The target is a phosphomevalonate dehydratase small subunit-like domain-containing protein from Burkholderiales.

Target sequence: MNRDLPVLRALRSLPDKVVGEALVSNDAISMRYDVDASTGKVVRPSHDLYGQSISGKVLIFKNTKGGVATGWALLNLKSRGTAPIALVCDTTNPVFVQGAALAGLPIMDGFRESPRSAVRTGDVVELDGISGELKVLRRGAGGQ

Starting antibody Fv, numbered sequentially along each chain: VH: QVQLVQSGAEVKKPGASVKVSCKASGYTLTVLGANWVRQAPGQGLEWMGLIGPEDGNTNYAQKLQGRVTMTTDTSTSTAYMELRSLRSDDTAVYYCARRQRGSPGLYWGQGTLVTVSS VL: DIQMTQSPSSLSASVGDRVTITCKASQNEDLTVGWYQQKPGKAPKRLIYSDDDLASGVPSRFSGSGSGTEFTLTISNLQPEDFATYYCQQYHITPYTFGQGTKLEIK

Predicted structure:
Amino acid sequence: MNRDLPVLRALRSLPDKVVGEALVSNDAISMRYDVDASTGKVVRPSHDLYGQSISGKVLIFKNTKGGVATGWALLNLKSRGTAPIALVCDTTNPVFVQGAALAGLPIMDGFRESPRSAVRTGDVVELDGISGELKVLRRGAGGQ
Amino acid sequence: QVQLVQSGAEVKKPGASVKVSCKASGYTLTVLGANWVRQAPGQGLEWMGLIGPEDGNTNYAQKLQGRVTMTTDTSTSTAYMELRSLRSDDTAVYYCARRQRGSPGLYWGQGTLVTVSS
Amino acid sequence: DIQMTQSPSSLSASVGDRVTITCKASQNEDLTVGWYQQKPGKAPKRLIYSDDDLASGVPSRFSGSGSGTEFTLTISNLQPEDFATYYCQQYHITPYTFGQGTKLEIK
Repeated sequence: MNRDLPVLRALRSLPDKVVGEALVSNDAISMRYDVDASTGKVVRPSHDLYGQSISGKVLIFKNTKGGVATGWALLNLKSRGTAPIALVCDTTNPVFVQGAALAGLPIMDGFRESPRSAVRTGDVVELDGISGELKVLRRGAGGQ
Repeated sequence: QVQLVQSGAEVKKPGASVKVSCKASGYTLTVLGANWVRQAPGQGLEWMGLIGPEDGNTNYAQKLQGRVTMTTDTSTSTAYMELRSLRSDDTAVYYCARRQRGSPGLYWGQGTLVTVSS
Repeated sequence: DIQMTQSPSSLSASVGDRVTITCKASQNEDLTVGWYQQKPGKAPKRLIYSDDDLASGVPSRFSGSGSGTEFTLTISNLQPEDFATYYCQQYHITPYTFGQGTKLEIK
């Protein structure tokens, strides 16, 4: 049993506070090429989230791919109701951050400890975009 | 630990077909689809195609389009690759490579030698 | 289709050396690249995934870097077990093409 749940702090974050279920990838993601916008499902078979939906999740991943189109792809997901509720990255880029801001989605990066190693899929997490804190509130049903 | 065990070596004549199996064992998590890669003697690695585990969608290398079929049987955690209309230049070791859901791991089978000779 | 051009095709080095293998994509698609080691008669082993992440159990003397069209594998402090053939692969946009390979030989 582990009673000491992780608390991480991002170097950069955008506002609002959300609580949600984490979905963790150890891979980069292209919002345009890897995600079916109508369902939010990951459709690139080589991706470690293949077949899972990012919709409504606190999405934790390595970095985004997809050049200038990545911001528009995120807005498209938001307009279709299939976007994640928050984005947590090891690193990000200005185009993607701009897309997240326009879509009203909190985004964090620049952690000292990678969120991908500290958070597990299914964990309930609190993301506070003002303080830059990412807390695991409760481990998921299958996790330790 | 995930182990991928492929079917044994095969010797075929030109024009025949071969079906190679790749069974996942020793794991508690779902193994996602399969990639198939071959290597002719003394040559590099050649990606042949893939199959997704849930939707059955396939994507094949263009040079193999029309000759290859990839399938899975999720009840047995087995992936299959069938190559038809065999030619002598299809002589190679055939590998499966599969991902485990929720893990960055990529696992390889031991390889299956297919020899096509008259 | 995206071609991955790997250089050099072969390389001779001594134990303790630092070597770099380069893989260049034919198109600037912001690809995801992995690196593989293969010894004779064995299946390939993935060393690096997602451009620069070290696979489980791989020594830290291996590192990956790059983005855009150019990706590198660096091996520091070469060990006897590192003499093998190395392949890059882009696995972002199908077909998931491999580089031609680099044979790393002792001396």

Every gain, loss and tie below, like every structure, is computed rather than measured.

## Mutant 1

VL D53W/H92E ranks far lower than the starting design. VL D53 originally forms salt bridges with target K62 and R116, while VL H92 rests against target R44. The mutant cannot be placed reliably, so its contacts are unknown. Putting a bulky indole where a carboxylate serves those basic residues is a plausible cause, though the substitutions are not tested separately.

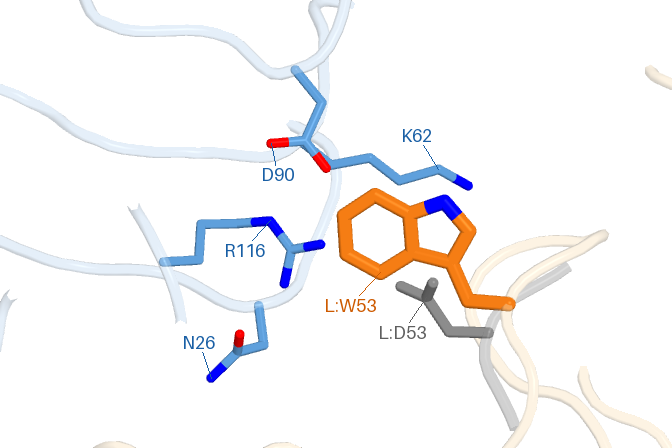
VL D53W near target K62 and R116, with the old side chain gray, the new one orange and target residues blue. Each close-up shows one of several predicted models, with close polar atoms joined by dashes; some don't hold up in repeat predictions, and the text doesn't count them.

## Mutant 2

VL S50T/D51N is a much poorer predicted binder than the start. In the starting complex, VL S50 hydrogen-bonds to target K62 and VL D51 pairs with target K65. Threonine adds a branch and asparagine removes a charge. Either could disturb CDR-L2, but there is no dependable pose to confirm it.

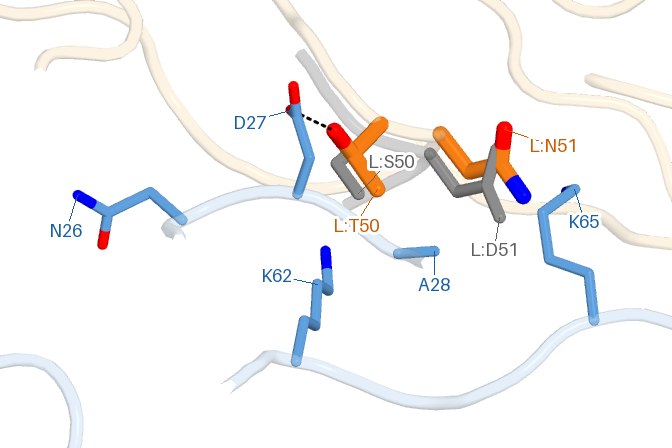
VL S50T/D51N with target N26, D27, K62 and K65.

## Mutant 3

Combining VH L32R with VL T32N/S50A gives a far lower rank than the start. Beforehand, VH L32 only grazes target D48, and VL T32 lightly touches target R44 and K65. Alanine removes the VL S50 hydroxyl that can bond to target K62. No convincing complex emerges, so the blame cannot be assigned.

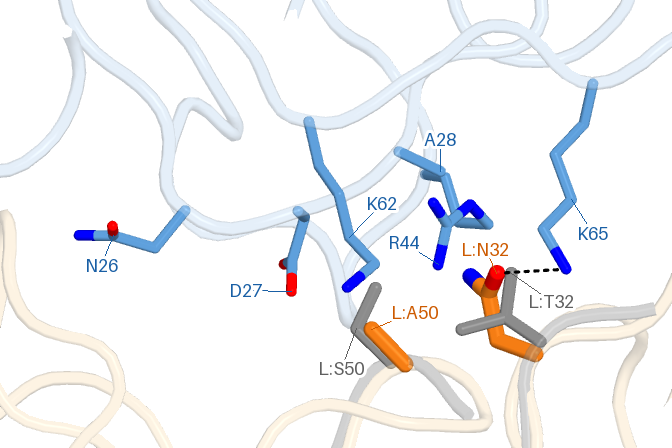
VL T32N/S50A with target R44, K62 and K65.

## Mutant 4

With VH D55N and VL L31R, the Fv is a far poorer predicted binder than the start. VH D55 had a hydrogen bond to target Y50, and VL L31 a backbone bond to target K65. The new binding mode is uncertain. Both substitutions make the binder more positive, and arginine may be unwelcome so near the target's lysines.

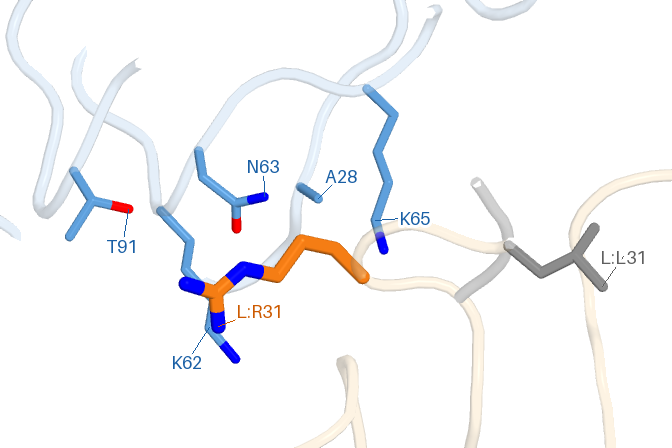
VL L31R, laid onto the earlier design's pose, near target K62, N63 and K65.

## Mutant 5

VH S103A/P104Y plus VL T32D ranks lower than the start. The CDR-H3 contacts change little: VH A103 brushes target D48 as serine did, and VH Y104 replaces proline against target N26. VL D32 turns marginal contacts into salt bridges with target R44 and K65. That looks favorable, so the contacts do not explain the drop.

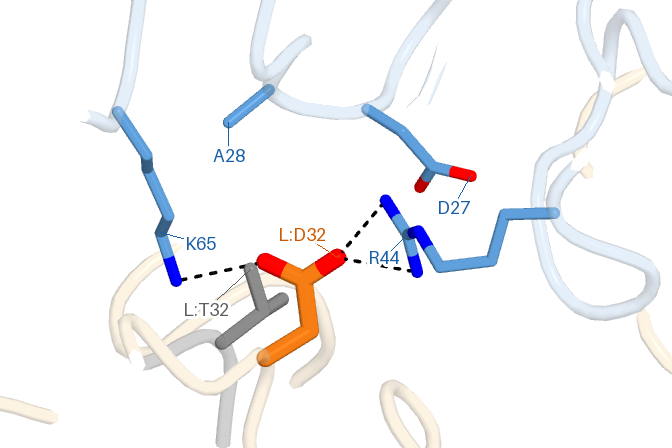
VL T32D among target D27, A28, R44 and K65.

## Mutant 6

VH R101I with VL H92L ranks about level with the start, which remains the running best. VL L92 keeps histidine's contact with target R44 and reaches target Y33, as does neighboring VL I93. Meanwhile, VH I101 gives up arginine's faint contacts with target Y50 and Q52, and VH R99 stops packing against target D48. The gains and losses may cancel.

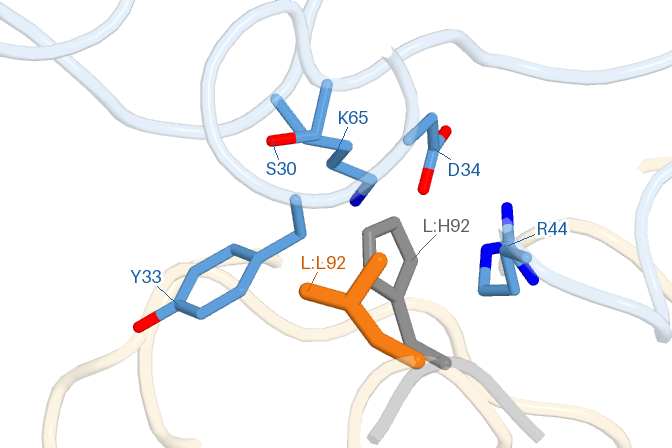
VL H92L with target Y33, D34, R44 and K65.

## Mutant 7

VH D55Y/R99W together with VL Y49L ranks far below the start. The original residues all make contacts: VH D55 bonds to target Y50, VH R99 bonds to the target S46 backbone and lies against target D48, and VL Y49 meets target N26. No reliable pose results. Tryptophan probably suits the acidic neighborhood less than arginine, but the other substitutions could matter as much.

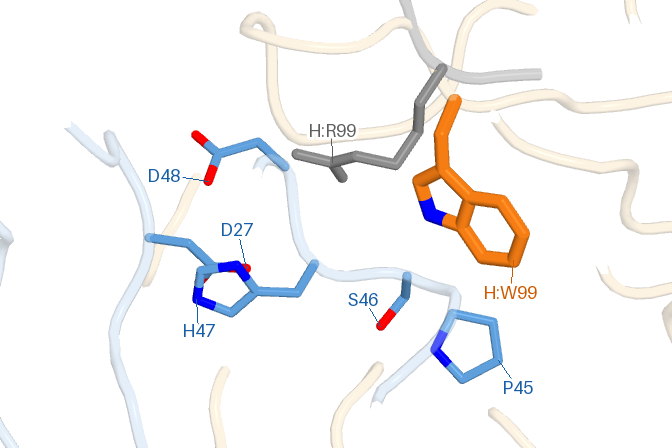
VH R99W beside target D27, S46 and D48.

## Mutant 8

VH G102Y with VL H92E is a better predicted binder than the start and becomes the running best. Where glycine hardly reached target D48, VH Y102 packs against target L49, Q52 and T121 and hydrogen-bonds to that glutamine. VL E92 still lies against target R44 and adds salt bridges to target R44 and K65, although acidic target D34 is close. Target K65 also gains hydrogen bonds from VL D30 and T32 while losing its bridge to VL D51.

Added aromatic surface and better charge pairing could both contribute. Since VL H92E is tolerated here, VL D53W becomes the likelier culprit in mutant 1.

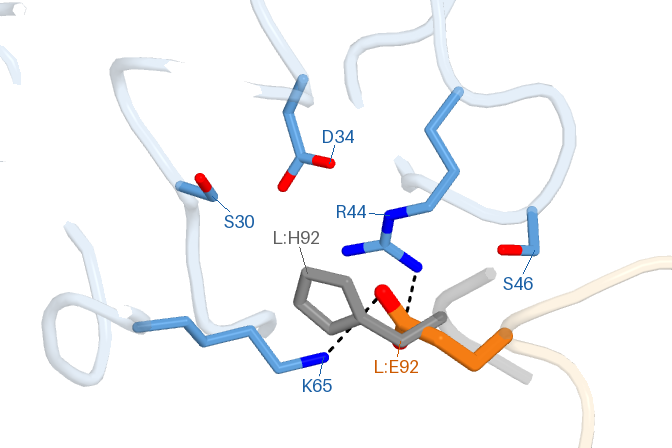
VL H92E with target D34, R44 and K65.

## Mutant 9

Adding VH G52L/L106F and VL Y96F ranks higher than mutant 8, and all are carried forward. VH L52 packs against target P45 and Y50, apparently filling space that glycine left empty. VL F96 stays against target S46 without tyrosine's hydrogen bond, and VH position 106 has no lasting contact either way.

Elsewhere, VH R99 gains a salt bridge to target D48 and VH R101 bonds to the target Y50 backbone. In exchange, VH P53 leaves target Y50, VH Y102 stops packing against target Q52, and VL S50 loses a hydrogen bond to target K62.

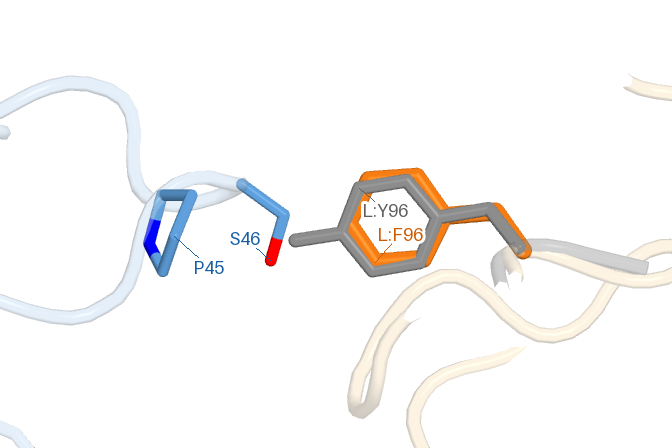
VL Y96F next to target P45 and S46.

## Mutant 10

VH L50F/R101K with VL D30Y makes a much poorer predicted binder than mutant 9. VH F50 meets target P45 more fully than leucine did. However, VH K101 loses arginine's bond to the target Y50 backbone and only skims target D48 and Q52. VL Y30 keeps the backbone bond to target K65 but no longer packs there, and trades a hydrogen bond to target G66 for simple contact. The lost polar interactions may outweigh the new aromatic packing.

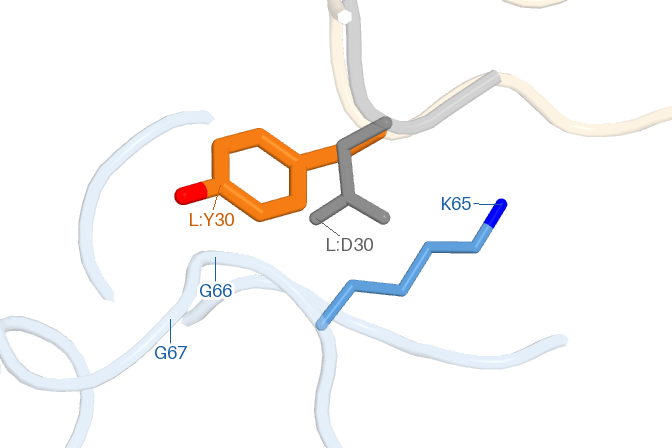
VL D30Y alongside target K65, G66 and G67.

## Mutant 11

VH G105K plus VL A55D ranks higher than mutant 9 and takes over as the running best. Neither position touches the target consistently, before or after. Nearby, VH P104 picks up packing against target N26, while VH R101 loses its packing against target Q52. An indirect effect on CDR-H3 is possible, but the contacts offer no clear explanation.

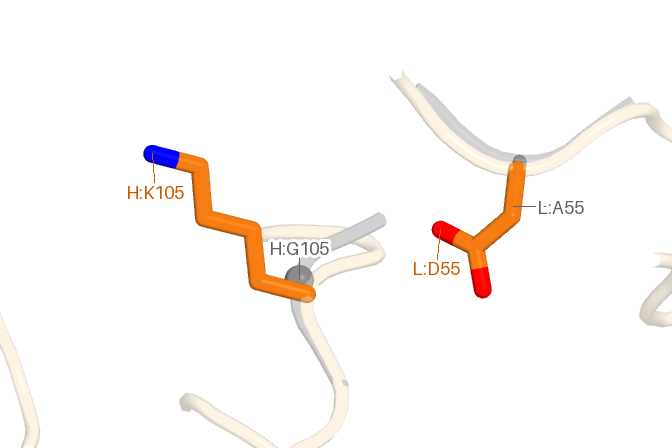
VH G105K and VL A55D, with no target residue close enough to draw.

## Mutant 12

VH L52G with VL T32S is a poorer predicted binder than mutant 11. VL S32 preserves threonine's hydrogen bond to target K65. Glycine, by contrast, abandons the VH L52 packing against target P45 and Y50, and VH R99 loses its bridge to target D48. New packing by VH P53, VH Y102 and VL E92 does not compensate. Read with mutant 9, this suggests the leucine is useful, although it never changes alone.

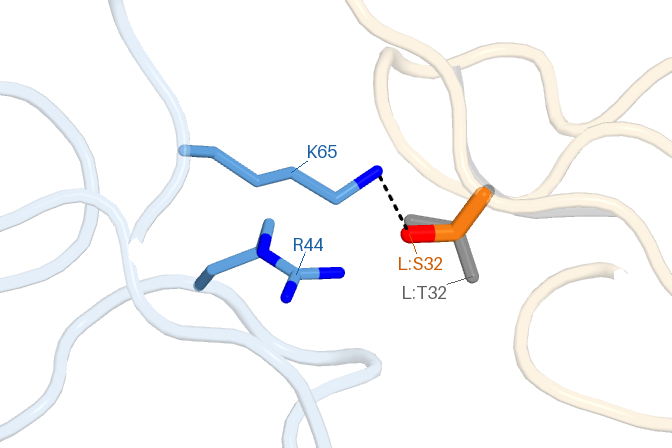
VL T32S near target R44 and K65.

## Mutant 13

VH N57K and VL D51N leave the rank essentially unchanged, so mutant 11 stays the running best. VH N57 hydrogen-bonds to target Y50, whereas lysine barely reaches it, which suggests that bond is dispensable. VL position 51 has no steady contact with either side chain. Its tolerance points toward VL S50T in mutant 2, with the caveat that VL D51 still had a salt bridge then.

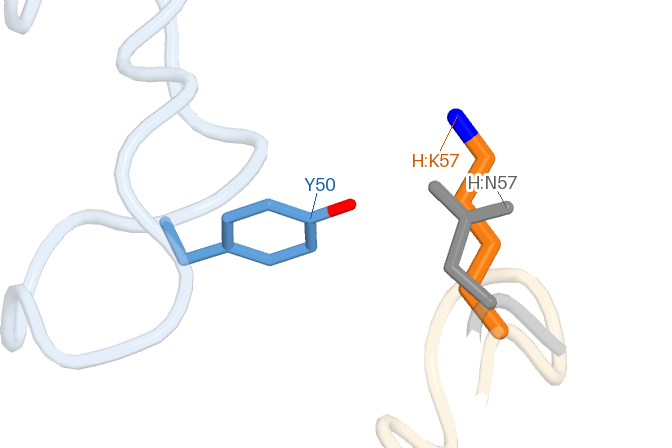
VH N57K beside target Y50.

## Mutant 14

VH Y102S with VL S50R ranks far lower than the running best. Serine is probably too short to replace VH Y102 against target L49, Q52 and T121. Arginine puts a long, positive side chain where VL S50 sits against target K62. Lost packing, crowding and repulsion are all plausible, but no trustworthy pose distinguishes them.

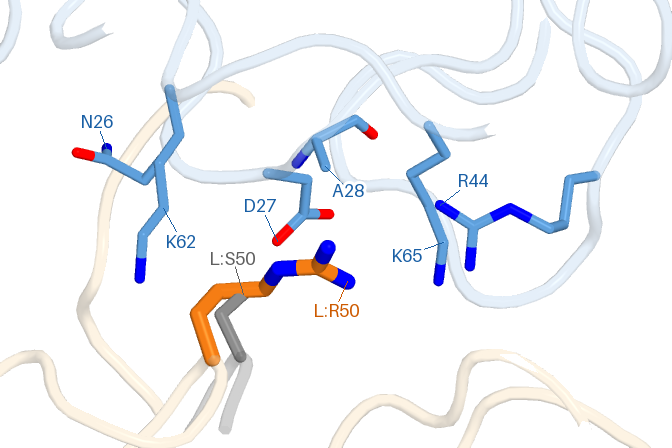
VL S50R with target N26, D27, K62 and K65.

## Mutant 15

VL S50G/F96L roughly ties with the running best and is not kept. VL G50 retains only a slight touch of serine's contact with target K62, and VL D53 stops packing against that lysine. VL L96 covers target S46 as phenylalanine did, while VL E92 gains a backbone bond there. Neither the serine nor the aromatic ring appears essential, though compensation is possible.

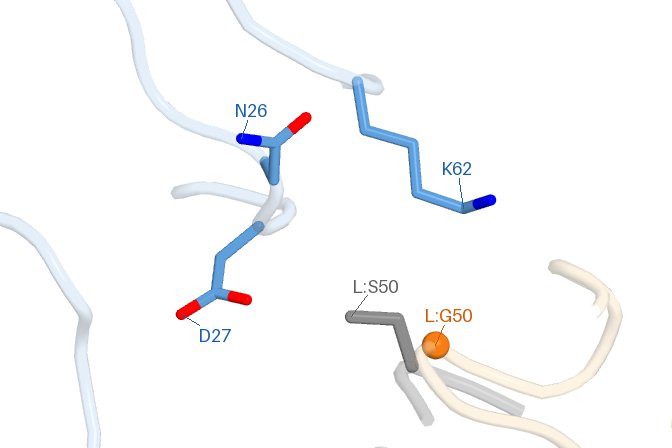
VL S50G near target N26, D27 and K62.

## Mutant 16

VH R99N with VL D53Q is a far poorer predicted binder than the running best. VH N99 keeps the bond to the target S46 backbone but loses arginine's salt bridges to target D27 and D48. VL Q53 loses aspartate's bridges to target K62 and R116 and makes no steady contact.

The pose shifts. VL S50 gains a bond to target D27, but VH L32, D55 and Y102 lose packing against target D48, Y50 and T121, respectively. The charges probably help hold the Fv in position, though their separate contributions are unknown.

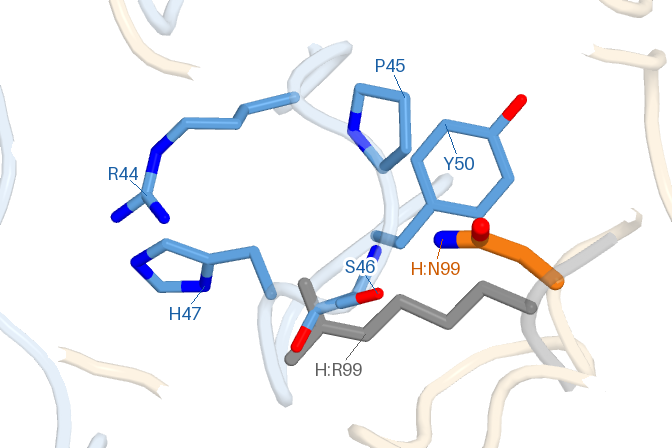
VH R99N, with the old binder laid onto the new pose, near target P45, S46 and H47.

## The final design and what the target wants

Mutant 11 is the best overall and ranks far higher than the start. It carries VH G52L/G102Y/G105K/L106F and VL A55D/H92E/Y96F.

Final sequences: VH: QVQLVQSGAEVKKPGASVKVSCKASGYTLTVLGANWVRQAPGQGLEWMGLILPEDGNTNYAQKLQGRVTMTTDTSTSTAYMELRSLRSDDTAVYYCARRQRYSPKFYWGQGTLVTVSS VL: DIQMTQSPSSLSASVGDRVTITCKASQNEDLTVGWYQQKPGKAPKRLIYSDDDLDSGVPSRFSGSGSGTEFTLTISNLQPEDFATYYCQQYEITPFTFGQGTKLEIK

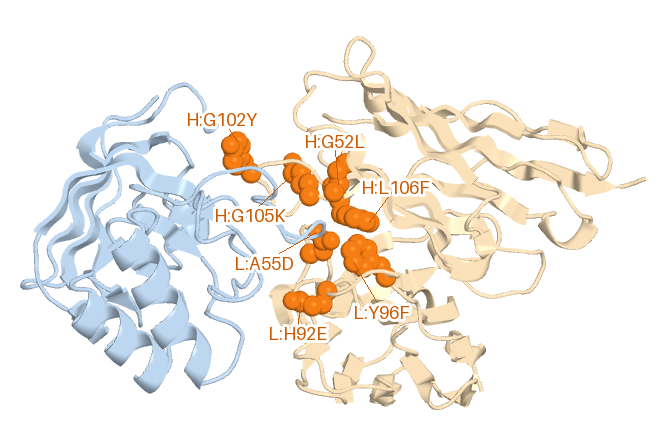
The final complex, with the target pale blue, the binder pale orange and side chains that differ from the start as orange spheres.

The predictions favor an acidic VL surface facing the target's basic residues: VL D52 and D53 at target K62, VL D53 at target R116, VL E92 at target R44 and K65, and VL D30 at target K65 and G66. In VH the polarity reverses, with R99 pairing with target D27 and D48.

Around these charges, they favor leucine at VH 52 against target P45 and Y50, tyrosine at VH 102 against target L49, Q52 and T121, and arginine at VH 101 reaching the target Y50 backbone. VL 96 accepts phenylalanine or leucine, and VL 50 serine or glycine.

They disfavor removing the charge at VH 99, VL 30 or VL 53, and placing arginine at VL 31 or 50 beside the target's lysines. Extra salt bridges are no guarantee, as the mutant containing VL T32D shows. Because every mutant combines substitutions, these preferences for individual positions remain inferences.